Mutating a minibinder against a Veillonella BMC domain-containing protein

The target was a BMC domain-containing protein from Veillonella: MDYRIIKAPTAGVSSILQRRIDMSAKLDVKSFEAIGLMQGKLCDMVFAADIAEKASGVTVVDVRGNCPQNLVMIAVFGDTASVETAMKKISEEIEHQKVIFRANPK

The starting design was a 94-residue minibinder: SEEDENLSEEELFEKMHELLRKLVKDPDNEEYFKEFVEAIVVYMKKYGEEEANHQLFKVAMKLSKELKDEESYARMLKVLERAMEKAQEIAENQ

The two are predicted to dock like this:
């Protein structure tokens, strides 16, 4: 699963993401050092968000935008080290689950 | 269904949440599955596919906090995958 990390995001990037997050989250995007972004199928993103919620030092939310193919984007916020650790673990766990399914095709 | 079309957005959310919970406990129940897919399709029709995806993400995250074990969680994900595939088929075939 591919992901992107934005380190020290510009005010413009922070503003774009702030507008695409539900106001009920009460999240100040510009207060974070780093932003991890991942997009995928709904089930993969629920799994990814669960891992992020269990990780230390990060906050995860879904991001609205343009997902015309049943895709969901999540954003993971925190300091740089915490975001890097969380995104790597998410990517590894999703790939691990796919390997298990291939080994047991039923 | 016609009854689903009369529900508010909040009522549809709660219906999808309750049906997903029931399906986690009884994943082979074809009646609950049909009702769940129909509610999703109505949501897509009224509010669009993107908003339906976000609402189902929220429904799943809310239910996941109630689940006690990895098997129930795995069942939830499998039901969601099946339901979204079916709802997409219905939307594409109009």
């Amino acid at each position: 699963m591919d992901y992107r990390i934005i380190k020290a995001p510009t005010a413009g990037v922070s503003s774009i993401l702030q507008r695409r997050i539900d106001m009920s989250a009460k999240l100040d995007v510009k207060s974070f050092e780093a932003i991890g972004l991942m997009q995928g199928k709904l089930c993969d993103m629920v799994f990814a968000a669960d891992i992020a919620e269990k990780a230390s030092g990060v906050t995860v939310v879904d991001v609205r935008g343009n997902c015309p193919q049943n895709l969901v984007m999540i954003a993971v916020f925190g300091d740089t080290a915490s975001v890097e650790t969380a995104m790597k673990k998410i990517s590894e766990e999703i790939e691990h689950q796919k390997v298990i399914f291939r080994a047991n095709p039923k | 269904s016609e009854e689903d079309e009369n529900l508010s957005e909040e009522e549809l959310f709660e219906k999808m949440h309750e049906l997903l919970r029931k399906l986690v406990k009884d994943p082979d129940n074809e009646e609950y599955f049909k009702e769940f897919v129909e509610a999703i399709v109505v949501y897509m029709k009224k509010y669009g596919e993107e908003e339906a995806n976000h609402q189902l993400f929220k429904v799943a995250m809310k239910l996941s906090k109630e689940l006690k074990d990895e098997e129930s969680y795995a069942r939830m994900l499998k039901v969601l995958e099946r339901a979204m595939e079916k709802a997409q088929e219905i939307a594409e075939n109009q």

All structures and binding outcomes here were predicted by computation, and none was measured.

The first mutant changed N to H at binder position 53, in helix 4. Relative to the starting design, it seemed to leave predicted complex formation unaffected. N53 had rested against the target's N70, and the larger histidine also reached target V72. Elsewhere, binder L56 met target L42, while binder K65 lost its salt bridge to target E53. The mutation was not kept.

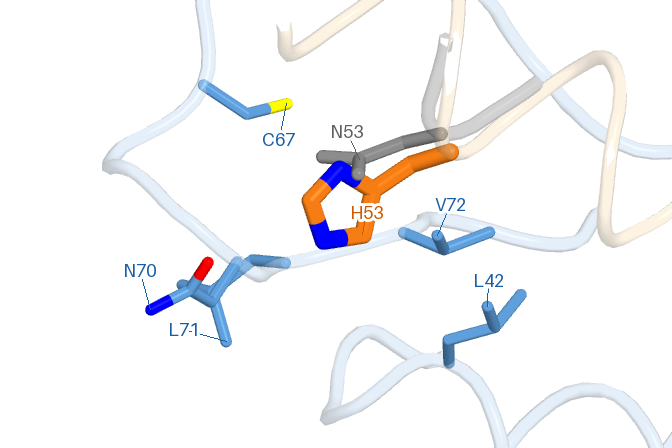
N to H at position 53 near target N70 and V72, with the old side chain in gray, the new one in orange and target residues in blue. In every panel, a dashed line is a polar contact in that particular model; the discussion ignores those that don't recur across predictions.

According to the structural model, H to I at position 54 left binding about the same. The histidine had hydrogen-bonded to target D62 and leaned on target R64. Isoleucine, which has no polar group, retained only the R64 contact, and binder Q88 also lost its hydrogen bond to target N70. Neither bond appeared essential, and the starting design stayed in place.

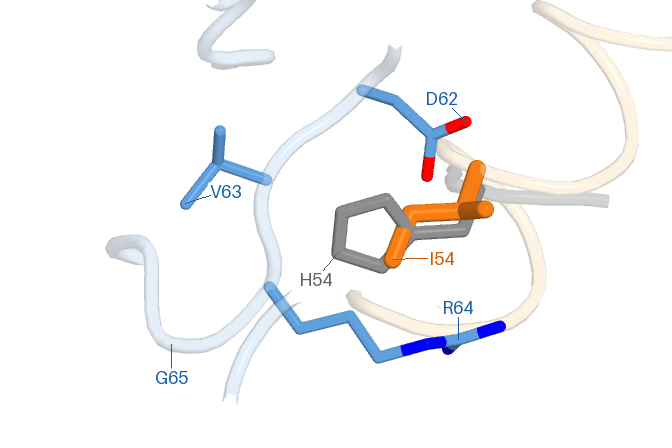
H to I at position 54, beside target D62 and R64.

The next mutant combined Q to L at position 55, M to Q at position 84 and Q to E at position 88. On this prediction, binding was essentially no different. Position 55 lost a marginal contact with target R64. In helix 5, Q84 lay against target L42 as the methionine had, while E88 only grazed target Q69 and N70 in place of the former hydrogen bond. The set was dropped.

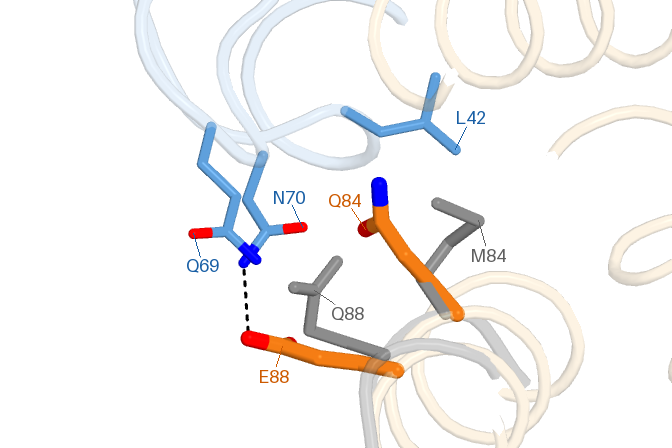
M to Q at position 84 and Q to E at position 88, with target L42, Q69 and N70.

With M to I at position 61, the complex was predicted to hold about as tightly as the best design so far. Methionine had covered the target's V46 and A49, whereas the shorter, branched isoleucine reached only V46. Binder E49 picked up a contact with target Q69. The shorter reach seemed tolerable, but methionine was retained.

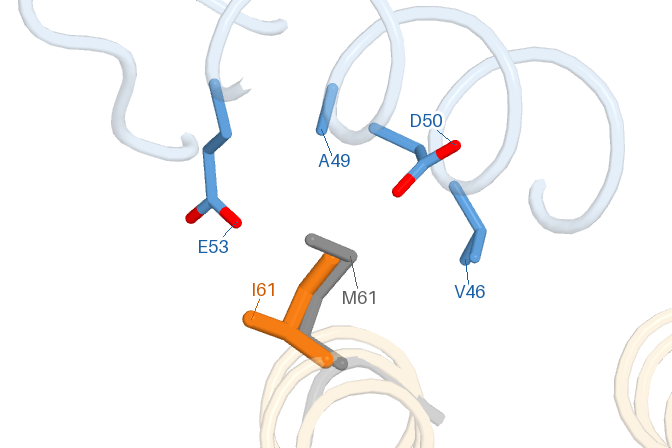
M to I at position 61, facing target V46 and A49.

Relative to the best design so far, E to A at position 50 seemed to favor predicted complex formation. The glutamate had pressed against G65 in a target loop and hydrogen-bonded to its backbone. Alanine gave that up and settled against target N66. A charged group pays a price for shedding water, and one possible reading is that the hydrogen bond had not repaid it. A50 was carried forward.

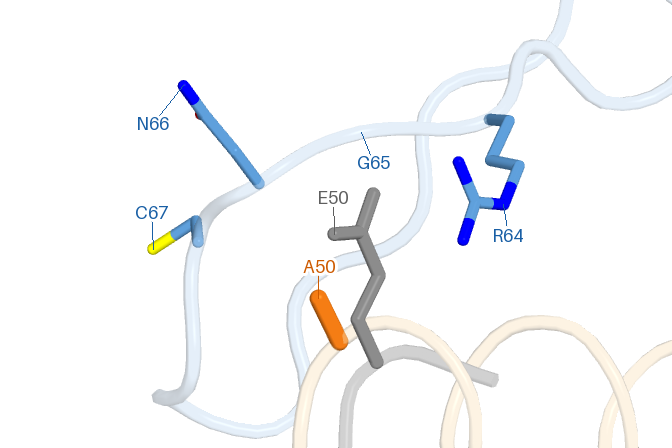
E to A at position 50, against the target loop from R64 to C67.

The following mutant carried E to P at position 49, E to M at position 51 and L to K at position 80. According to the model, binding decreased sharply, and the binder could no longer be placed reliably. Previously, E49 had touched target P68, E51 had formed a salt bridge with target R64, and L80 had nestled against target L42 and C43. Proline can disrupt a helix, methionine cannot form a salt bridge, and lysine brings charge to a nonpolar patch. Any of these could have contributed, and all were discarded.

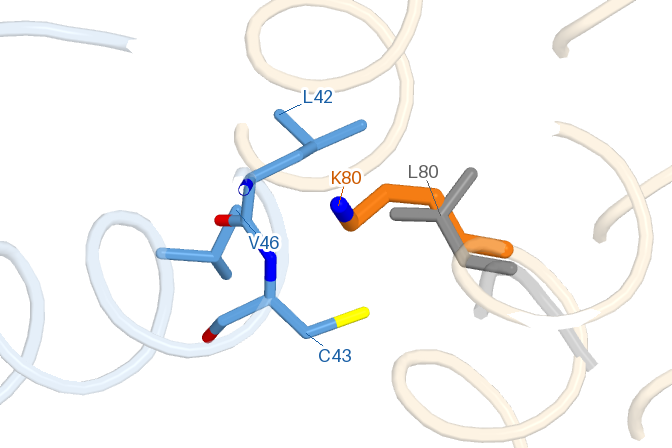
L to K at position 80 near target L42, C43 and V46, with the mutant laid onto the earlier design's pose.

On the next prediction, L to F at position 56 made binding weaker. Leucine had only brushed the target's L42, and phenylalanine made fuller contact, but binder A50 came away from target N66. The bulky ring may have nudged helix 4 out of its preferred position. Leucine stayed.

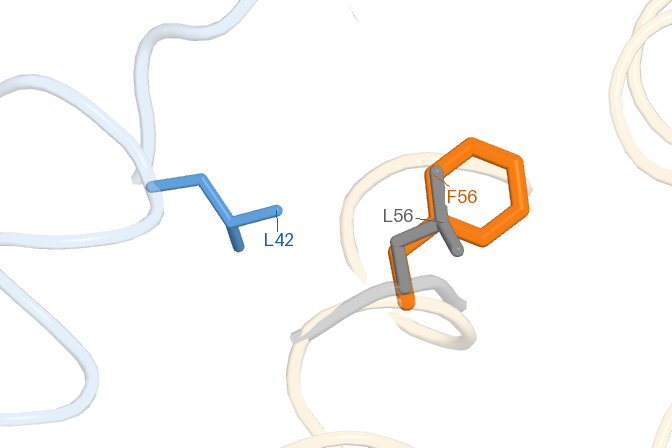
L to F at position 56, next to target L42.

The complex with Q to E at position 88, now tried alone, was computed to be about as tight as the best design so far. Glutamine had hydrogen-bonded to target N70. Glutamate bonded to both the side chain and backbone of N70 and touched target Q69, while binder A50 lost its contact with target N66. The extra hydrogen bonding, perhaps offset by competition with water, brought no gain, and Q88 remained.

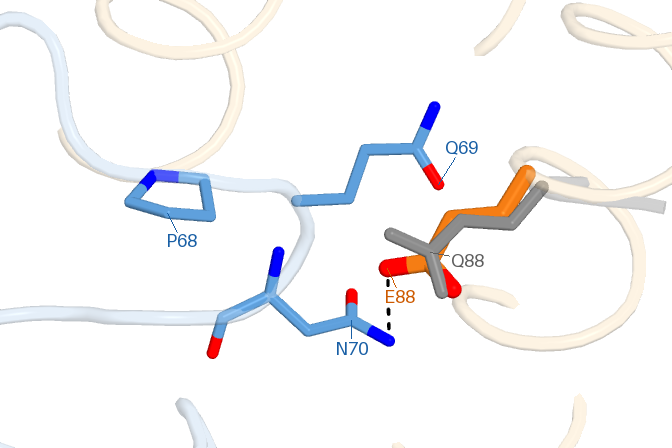
Q to E at position 88, beside target P68, Q69 and N70.

Compared with the best design so far, L to Y at position 80 seemed to strongly disfavor predicted complex formation. Leucine had fitted against the target's L42 and C43, but with tyrosine no dependable binding arrangement emerged. The site probably could not accommodate a large ring tipped with a polar hydroxyl. The mutation was rejected.

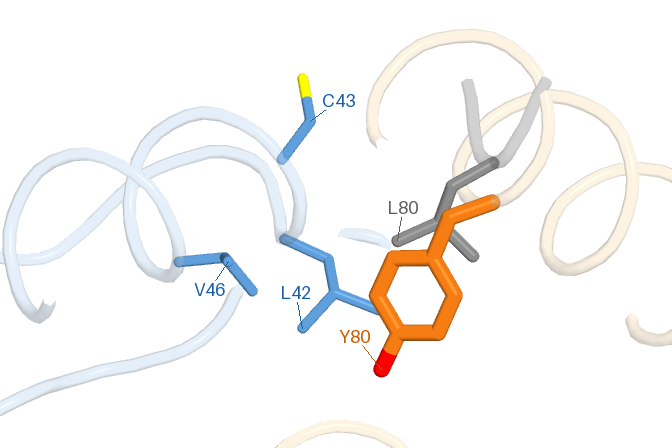
L to Y at position 80, with target L42, C43 and V46.

According to the structural model, Y to F at position 73 increased binding. Tyrosine had leaned on the target's F47, and phenylalanine lay across V46, F47 and D50 of the same target helix. Binder L77 also reached F47, and binder H54 gained a hydrogen bond to the backbone of target G65. Removing the hydroxyl plausibly let the ring sit more snugly on this largely nonpolar surface. F73 joined A50 in the best design so far.

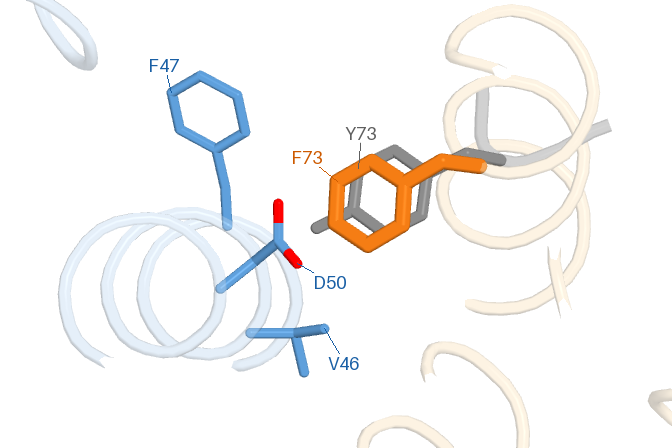
Y to F at position 73, facing target V46, F47 and D50.

On this prediction for M to V at position 84, binding was about the same. Methionine had touched target L42, whereas the smaller valine touched target N70. Binder L56 moved against L42, possibly compensating, and binder F57 lost contact with target V72. The mutation was not adopted.

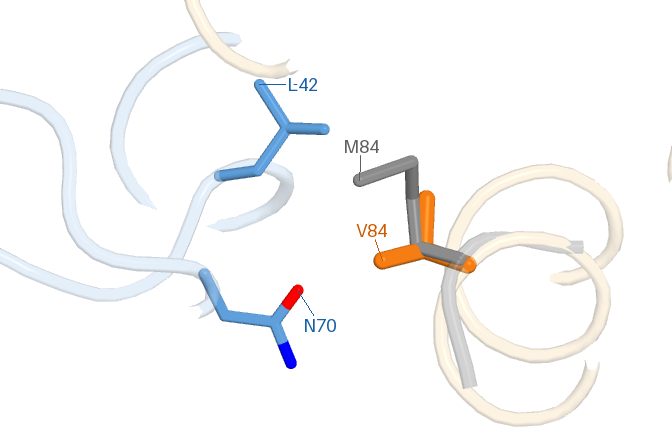
M to V at position 84, near target L42 and N70.

Another mutant combined A to V at position 50, E to K at position 51 and M to G at position 61. Its complex was predicted to be far less tight than the best design so far. V50 still touched target N66, but K51 lost the salt bridge to target R64, which a positive side chain would tend to repel. G61 abandoned methionine's contacts with target V46, A49 and E53, and glycine may also have loosened the helix. The causes could not be separated, and none of the mutations was kept.

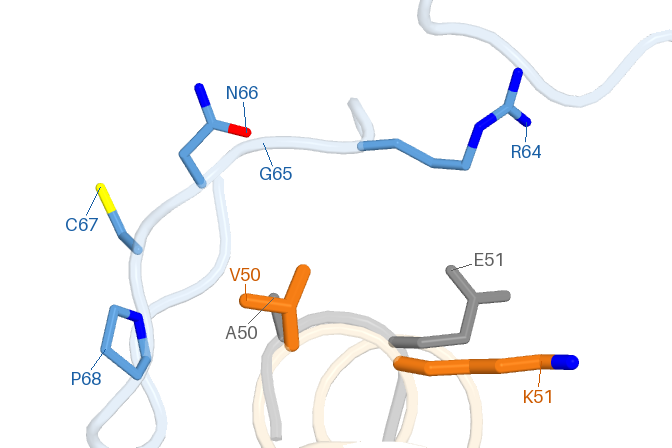
A to V at position 50 and E to K at position 51, along the target loop from R64 to P68.

Relative to the best design so far, L to F at position 80 seemed to disfavor predicted complex formation. Phenylalanine met target L42 and C43 just as leucine had. Binder E70 gained a salt bridge to target K54, while binder K78 lost touch with target K106. Together with the larger setback from tyrosine, this suggested that a ring fitted poorly here and that a hydroxyl compounded the problem. L80 stayed.

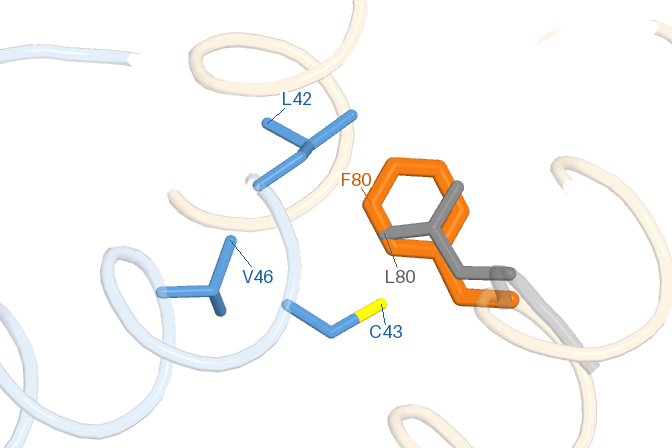
L to F at position 80, against target L42, C43 and V46.

According to the model, E to K at position 92 left binding unaffected. Neither side chain made lasting contact with the target, which probably explains why reversing the charge mattered so little. E92 was retained.

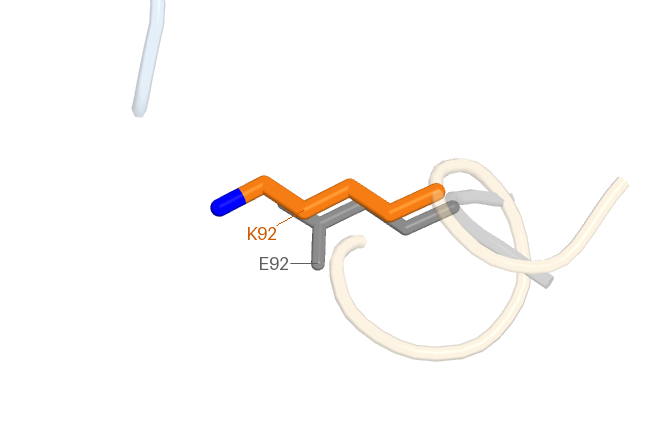
E to K at position 92, with no target residue close enough to be drawn.

The next mutant had E to D at position 51, F to H at position 57 and M to R at position 84. On this prediction, binding was weaker. The shorter D51 scarcely reached target R64, losing the salt bridge. F57 had sat among target L42, M45, V46, A49, D62, V72 and I74, and the more polar histidine lost A49 and I74, although it hydrogen-bonded to the M45 backbone. R84 kept target L42 and added N70. The losses at positions 51 and 57 were both plausible causes, and the set was discarded.

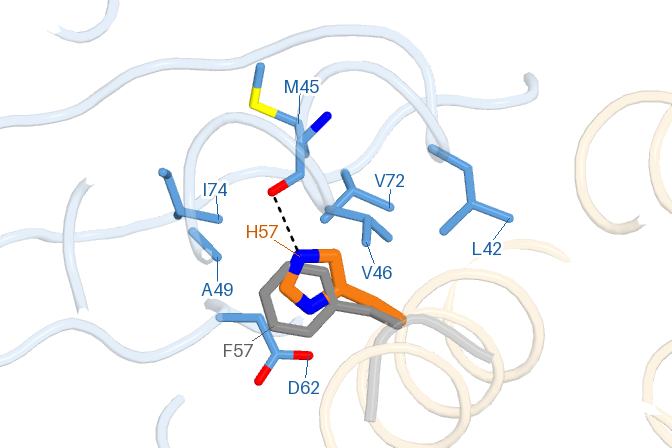
F to H at position 57, among target L42, M45, V46, A49, D62, V72 and I74.

With F to K at position 57, the modelled complex was much less tight than the best design so far, and no credible placement of the binder was found. Phenylalanine had filled a mostly hydrophobic pocket between a target helix and the adjoining strands. Burying a charge there was probably too costly, even with target D62 nearby. F57 stayed.

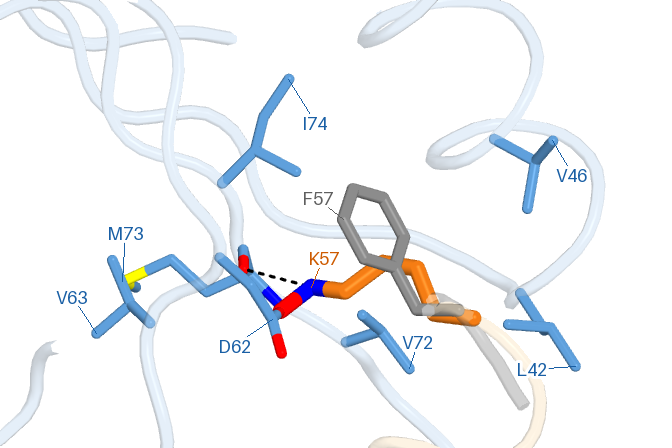
F to K at position 57, near target L42, V46, D62, V72 and I74.

Against the best design so far, F to M at position 57 seemed to disfavor predicted complex formation. Methionine held on to target L42, M45, V46 and D62 but missed A49, V72 and I74. Being hydrophobic was apparently not enough, and the pocket seemed to need the breadth of the phenyl ring as well. The mutation was rejected.

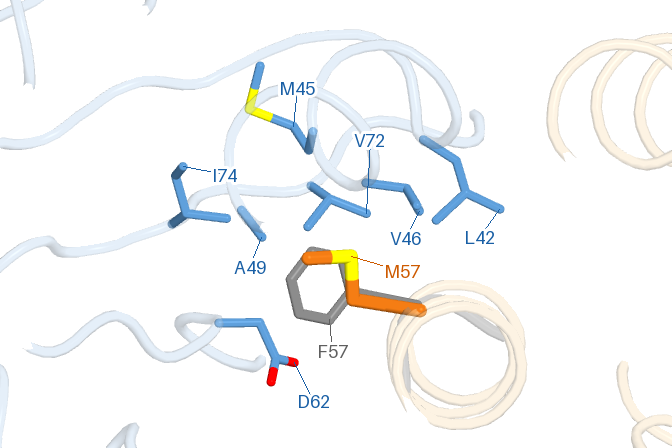
F to M at position 57, surrounded by target L42, M45, V46, A49, D62, V72 and I74.

A further mutant combined N to H at position 53, S to R at position 64 and K to R at position 65. According to the structural model, it increased binding. H53 traded target N70 for V72. Where serine had made no stable contact, binder R64 formed a salt bridge with target D50, though it also lay near the like charge of target K54. Binder R65 turned a faint contact with target E53 into a salt bridge, and binder E70 paired with K54 while sitting close to D50. Because H53 alone had been neutral in the starting design, the arginines were the likelier contributors, but neither was tested separately. All three mutations were carried forward.

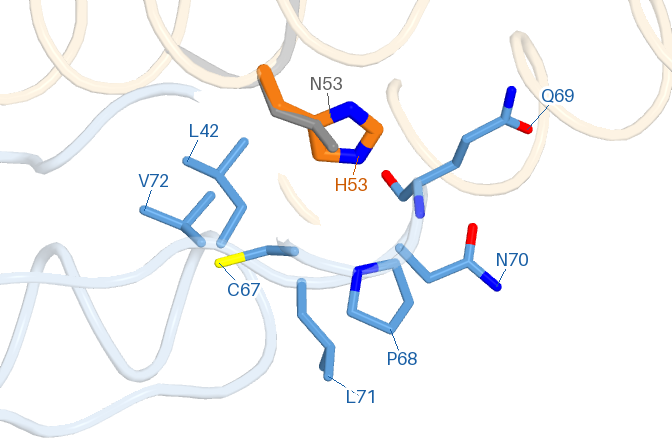
N to H at position 53, near target L42, N70 and V72.

On the prediction for H to L at position 53, binding was about the same. Histidine had touched target V72, and leucine added target L42 and N70, with binder L56 also meeting L42. The wider contact brought no evident benefit, so H53 remained.

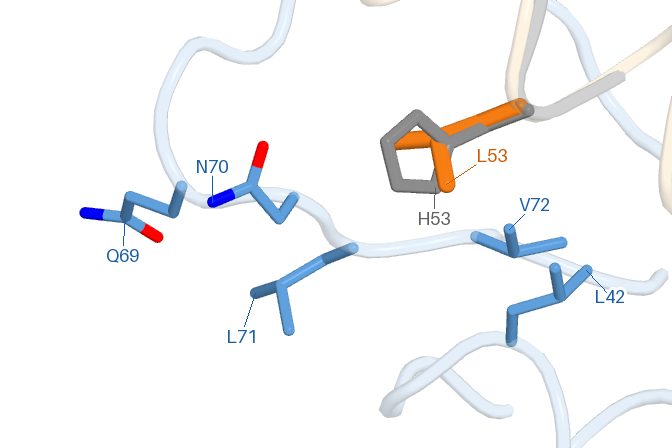
H to L at position 53, beside target L42, N70 and V72.

The best design overall carried A50, H53, R64, R65 and F73. It was predicted to bind far better than the starting design, with a confidently modelled interface.

Its sequence was: SEEDENLSEEELFEKMHELLRKLVKDPDNEEYFKEFVEAIVVYMKKYGEAEAHHQLFKVAMKLRRELKDEESFARMLKVLERAMEKAQEIAENQ

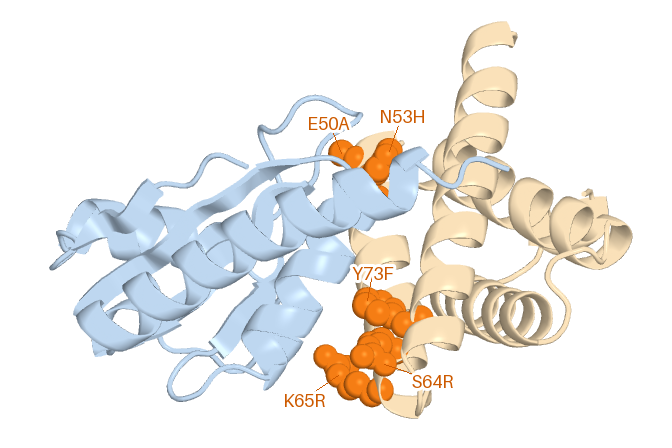
The final complex, with the target in pale blue, the binder in pale orange and the side chains that differ from the start as orange spheres.

For this target, the predictions favored a closely fitted hydrophobic core on binder helices 4 and 5. They preferred phenylalanine at position 57, in the pocket lined by target L42, M45, V46, A49 and I74, leucine at position 80 against target L42 and C43, and phenylalanine at position 73 over target V46 and F47. Methionine or isoleucine served at position 61, and alanine suited position 50, beside the target loop.

Around that core, the favored design matched charges, with binder E51 facing target R64 and binder R64 and R65 facing target D50 and E53, although these pairs were tested only in combined mutants. Positions 53, 54, 84, 88 and 92 tolerated the substitutions tried singly. The predictions argued against lysine or methionine at position 57, aromatic rings at positions 56 and 80, and assuming that an extra contact or hydrogen bond would strengthen binding.